Side-chain preferences of a minibinder against ribosomal protein bL21

The target was the bacterial large ribosomal subunit protein bL21.

Target sequence: MYAIIKTGGKQYRVSVGDKLKVETLAVEAGAQVTLTEVLAVSGEEGLKVGNPTIEGATVTATVLSHGRGEKVRIFKFRRRKHSMKSAGHRQNYTELKIEAIAA

Starting binder sequence: HDYAAGHSRAAFARLMAELERMAARVRDRRLAAPLRRILAMIRREAGDSYEMQRDFFSVMLFMREYIEEKLRAQ

All structures and outcomes described here were computed, so each verdict reflects a predicted interface and not a measured affinity.

The starting binder served as the first template, the best design so far, on which an edit was made and against which it was judged. The edit F62→W greatly reduced predicted binding. From the binder's third helix, F62 had rested against target residues Y2, I4, R13, A40, S42 and L47. With tryptophan, no reliable binding arrangement emerged, suggesting that this largely nonpolar patch could not accommodate the larger ring.

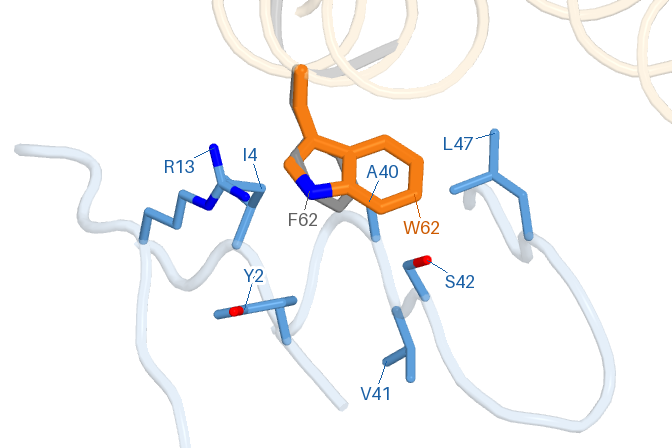
F62→W is laid onto the template's pose near target Y2, I4, R13 and L47, with the old side chain in gray, the new one in orange and target residues in blue. Throughout, dashed lines are the polar contacts of just the one model drawn; the description keeps to bonds found in a majority of the models.

S58→Q, one turn earlier on the same helix, was predicted to be harmful. Serine had made a hydrogen bond to target Q11, whereas glutamine only lay against it, and binder I42 lost its contact with target V49. The longer side chain probably placed its polar end poorly for that bond.

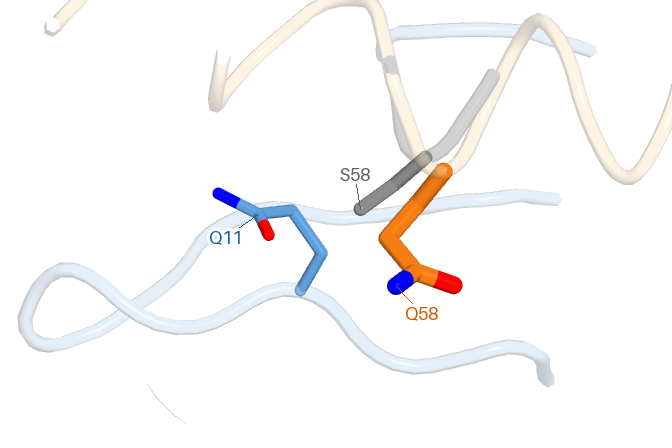
S58→Q is shown beside target Q11.

The design carrying V59→F was predicted to bind far more weakly. Valine, also in the third helix, had sat against I4, L39, A40 and V49 on the target's strands, and the edited binder could not be placed with confidence. Although phenylalanine is hydrophobic like these neighbours, the helix probably lay too close to leave room for it.

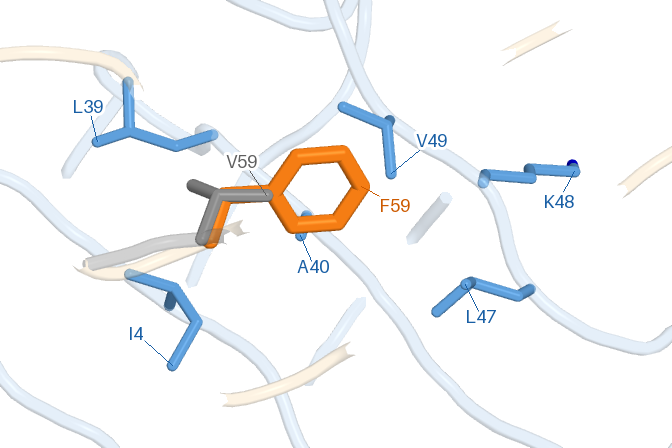
V59→F is overlaid on the template's pose among target I4, L39, A40 and V49.

With F62→L, predicted binding was essentially unchanged, and the edit was not kept. Leucine retained target I4, S42 and L47 but gave up Y2, R13 and A40, while binder M41 lost target G50. A smaller hydrophobic side chain apparently covered enough of the patch to stand in for the ring.

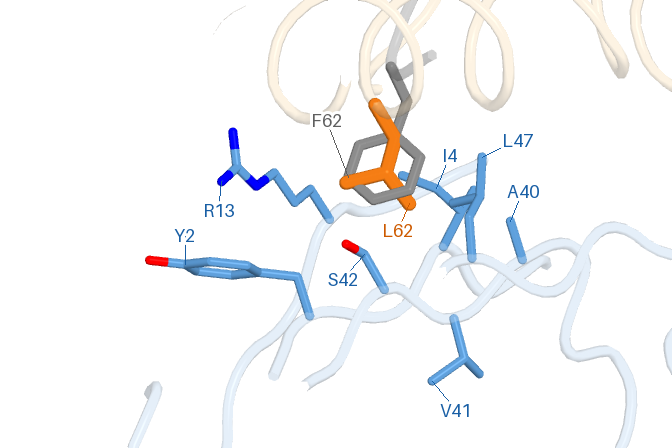
F62→L is shown with target Y2, I4, R13, A40, S42 and L47.

The charge reversal E65→K reduced predicted binding. Glutamate at this point in the third helix had formed a salt bridge with target R13, and the lysine design had no dependable pose. Exchanging an attraction for two neighbouring positive charges was the likely cause.

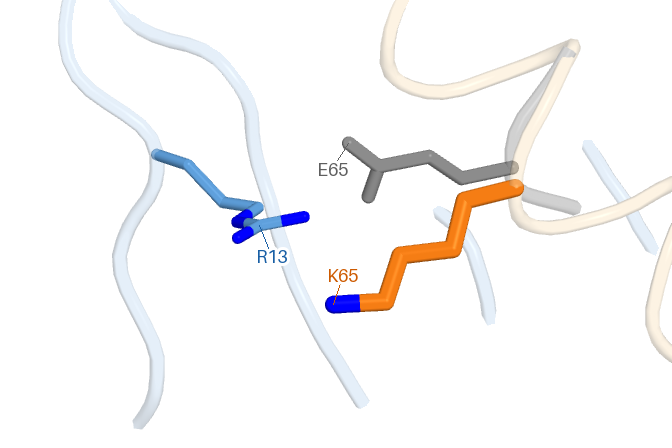
E65→K appears next to target R13.

At the adjacent position, Y66→L was predicted to be very harmful. Tyrosine had leaned on target L47, and with leucine the placement of the binder became uncertain. Hydrophobic character alone seemed insufficient here, perhaps because the contact needed the reach or flat face of the ring.

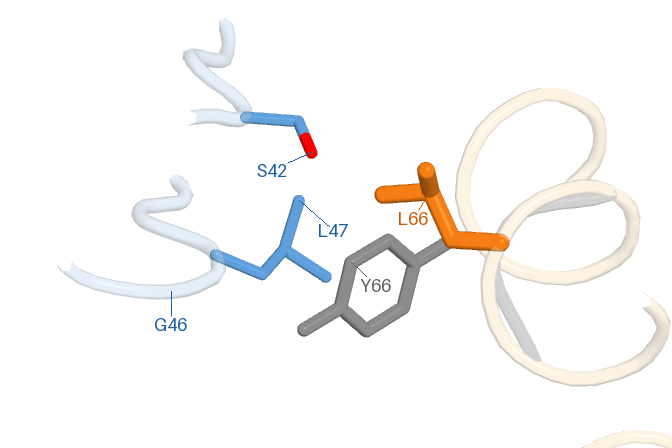
Y66→L is superimposed on the template's pose near target S42, G46 and L47.

Predicted binding was sharply reduced by F56→N. The phenylalanine had extended from the third helix to N51 and P52 in a target loop, and its replacement left no convincing model of the complex. Aromatic rings often stack well on proline, and a small polar amide would probably have offered little in place of that surface.

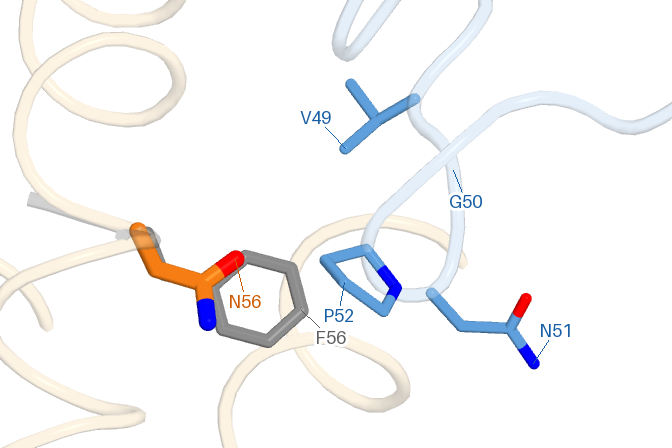
F56→N is laid onto the template's pose beside target V49, G50, N51 and P52.

F56→Y improved predicted binding, and this design became the template. Tyrosine kept the contact with target P52, though not with N51. Near the binder's N-terminus, D2 gained a contact with target K10 and a hydrogen bond to the backbone of target Q11, and binder Y3 met target I4. In the second helix, binder M41 lost target V49 and G50, and binder I42 also lost V49. The added hydroxyl thus preserved the ring contact with proline, and the benefit may have come from a shift in how the whole binder sat.

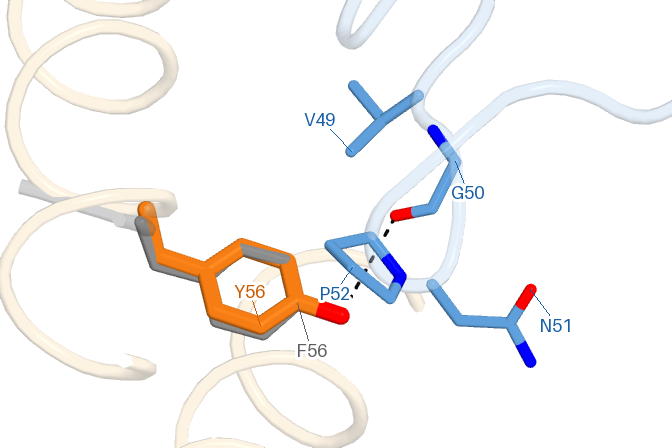
F56→Y is shown with target V49, G50, N51 and P52.

On the new template, Y56→I gave a design predicted to bind much more weakly. Tyrosine had lain against target P52, but the isoleucine design could not be positioned reliably. Since polar asparagine and nonpolar isoleucine had both fared badly, the position appeared to need an aromatic ring in particular.

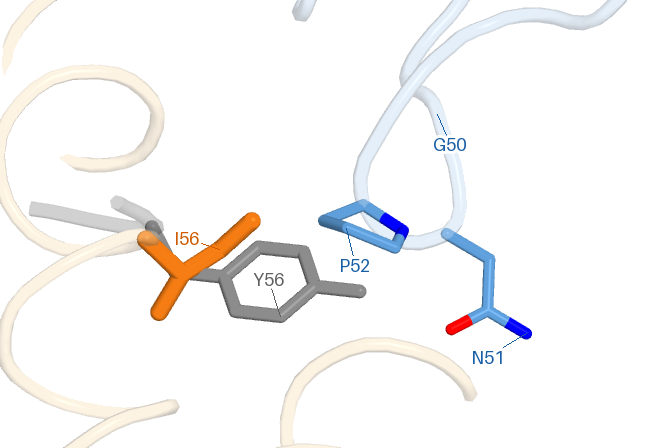
Y56→I is shown near target G50, N51 and P52.

E45→D, in the binder's second helix, was predicted to be harmful. Both acidic side chains only grazed target N51. Elsewhere, binder E51 gained a salt bridge with target K6, and binder D55 settled against the same lysine. These contacts did not explain the decline.

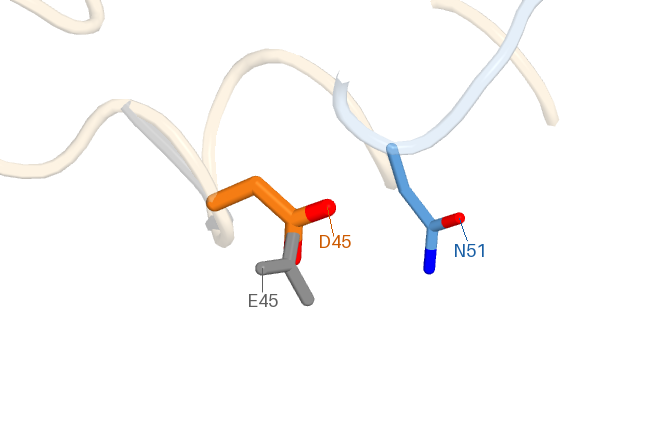
E45→D appears beside target N51.

Also in the second helix, L35→I was predicted to be harmless but offered no clear gain, so the template stood. Leucine had only brushed target L47, and isoleucine made no consistent contact with the target. A conservative exchange at the margin of the interface presumably had little to disturb.

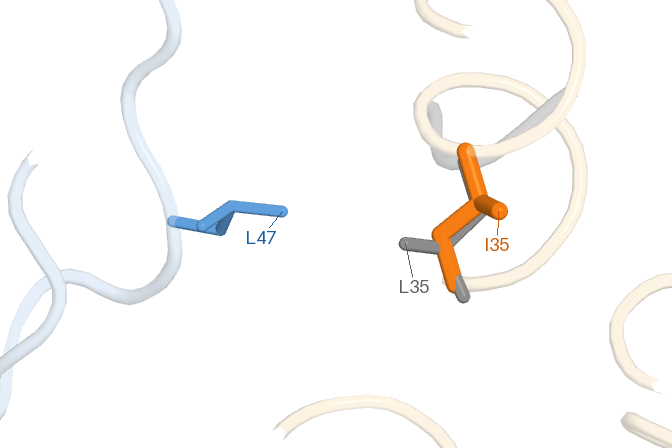
L35→I is shown with target L47.

When F62→L was made on the template containing Y56, predicted binding improved, and the edit was carried forward. Phenylalanine had contacted target Y2, I4, A40, V41, S42 and L47, of which leucine kept I4, A40 and S42. Binder S58 gained a contact with target I4, while binder D55 lost a hydrogen bond to target Q11. The same edit had been neutral alongside F56, so its value seemed to depend on position 56. Possibly the smaller side chain let the helix sit closer in the arrangement adopted with tyrosine.

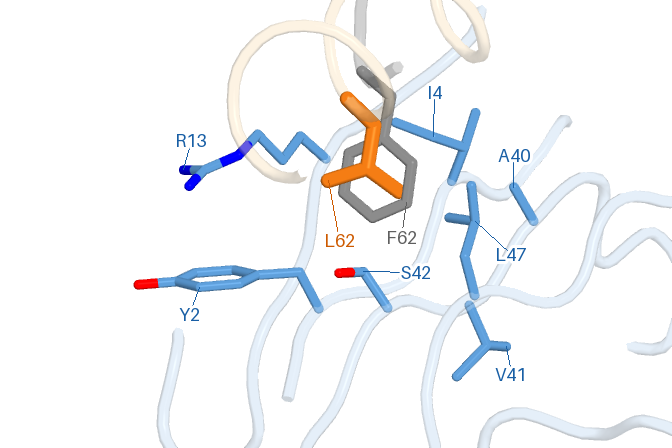
F62→L is shown among target Y2, I4, A40, V41, S42 and L47.

H1→P left predicted binding about the same and was not retained. At the tip of the binder's N-terminal loop, histidine and proline alike made only glancing contact with target Q11 and Y12, which probably explained why such different side chains were interchangeable.

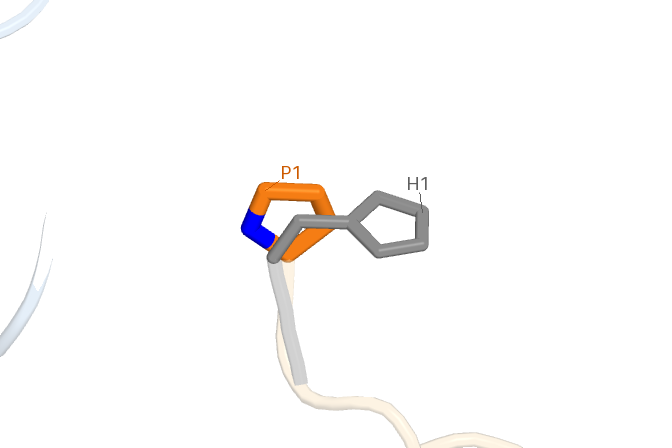
H1→P is shown with no target residue close enough to be drawn.

The design with V59→S was predicted to bind more tightly and became the template. Valine had pressed against target I4, L39, A40 and V49, whereas serine scarcely reached them, and binder L62 gained a contact with target V41. Giving up hydrophobic contact is usually costly, so the contacts explained this result only in part. One reading, consistent with the effect of phenylalanine here, was that a small residue allowed the helix to settle better on the target's strands.

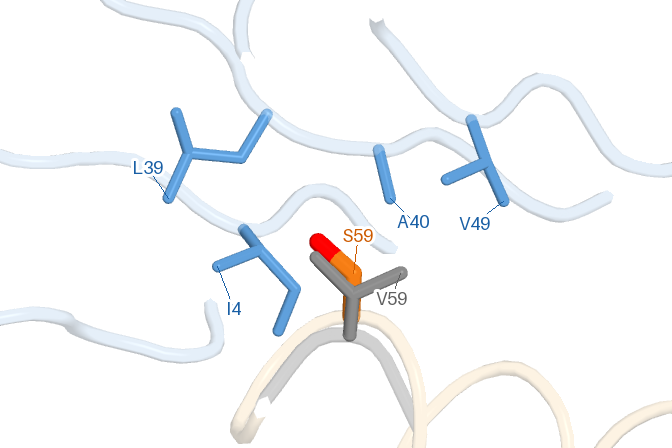
V59→S is shown facing target I4, L39, A40 and V49.

S59→W was predicted to be severely harmful. Serine had fitted loosely beside target I4, L39, A40 and V49, but tryptophan yielded no trustworthy pose. The light contact made by serine apparently did not signal a cavity large enough for an aromatic side chain.

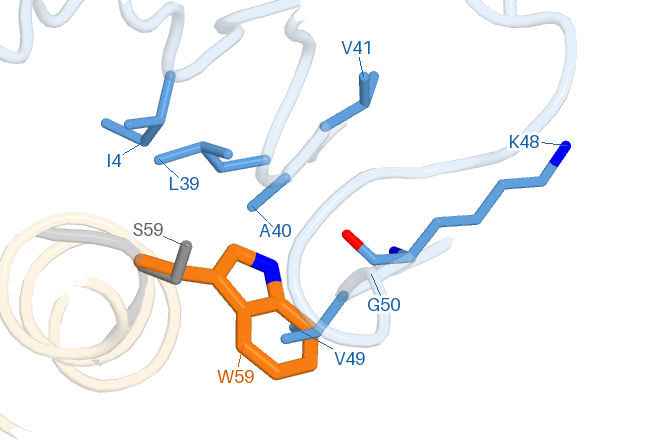
S59→W is overlaid on the template's pose near target I4, L39, A40 and V49.

With L62→E, predicted binding was greatly reduced. Leucine had covered target I4, A40, V41 and S42, and the glutamate design lacked a well-defined placement. Burying a negative charge against this mostly nonpolar surface would probably have stripped it of water with little in return.

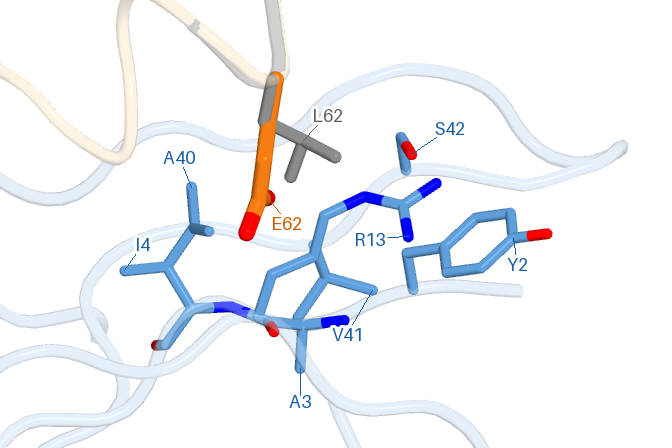
L62→E is superimposed on the template's pose with target I4, R13, A40, V41 and S42.

The reversion L62→F produced a design predicted to bind far more weakly. In place of leucine's contacts with target I4, A40, V41 and S42, there was no reliably modelled interface, although earlier templates had accommodated phenylalanine. The preference for leucine was therefore larger with S59 than it had been with V59. These binder positions lie about one helical turn apart, and a closer approach permitted by serine may have left too little space for the ring.

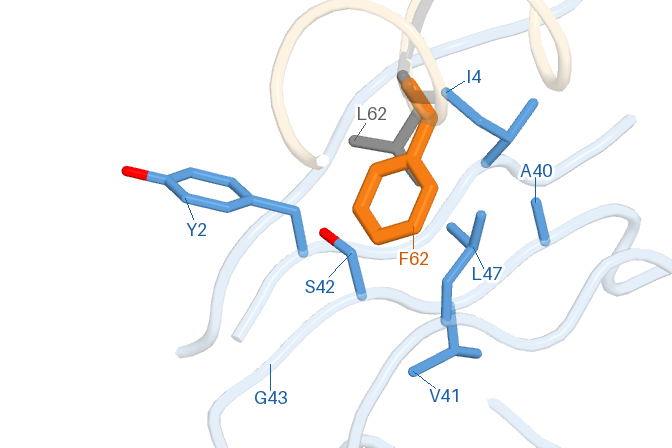
L62→F is laid onto the template's pose near target Y2, I4, A40, V41, S42 and L47.

The best design overall combined F56→Y, V59→S and F62→L. It was predicted to bind far more tightly than the starting binder, and its interface was modelled with confidence.

Final binder sequence: HDYAAGHSRAAFARLMAELERMAARVRDRRLAAPLRRILAMIRREAGDSYEMQRDYFSSMLLMREYIEEKLRAQ

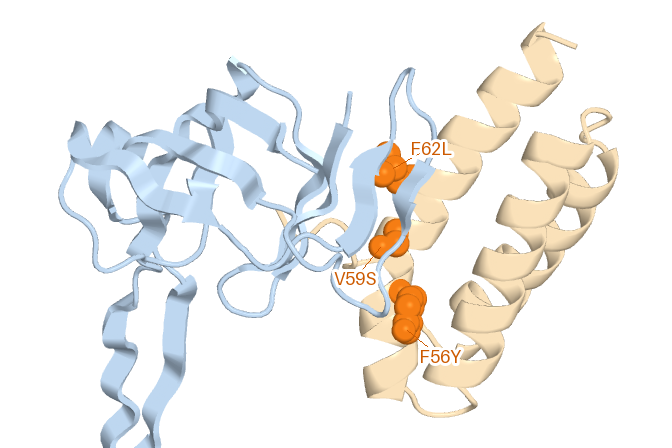
The whole final complex is shown with the target in pale blue, the binder in pale orange and the side chains changed by F56→Y, V59→S and F62→L as orange spheres.

Taken together, the predictions favored a binder whose third helix lay across the target's strands, with modest side chains in the middle and an aromatic ring toward either end. Binder position 56 called for a ring against target N51 and P52, with tyrosine preferred to phenylalanine, and position 66 preferred tyrosine to leucine against target G46 and L47. Between them, position 59 did best with a small serine, and position 62 with a medium-sized, hydrophobic leucine on target I4, A40, V41 and S42. The advantage of that leucine appeared only once Y56 was present and grew with S59.

Among polar residues, the predictions favored a short hydrogen-bonding serine at binder position 58 for target Q11 and a glutamate at 65 for target R13. The final model also paired binder D55 with target K6 in a salt bridge, and binder R54 with target G9 and Q11 through hydrogen bonds. Binder D2, Y3 and A4 lay along target K10 to R13, while binder I38, M41 and M63 met target V49, N51 and L47, respectively, although none of these additional binder positions was edited. The peripheral positions 1 and 35 tolerated the edits tried, whereas 45 preferred glutamate to aspartate for no evident reason. The predictions argued against bulky rings at 59, tryptophan or a negative charge at 62, phenylalanine at 62 together with S59, a longer glutamine at 58, a positive charge at 65, and removal of the ring at 56 or 66.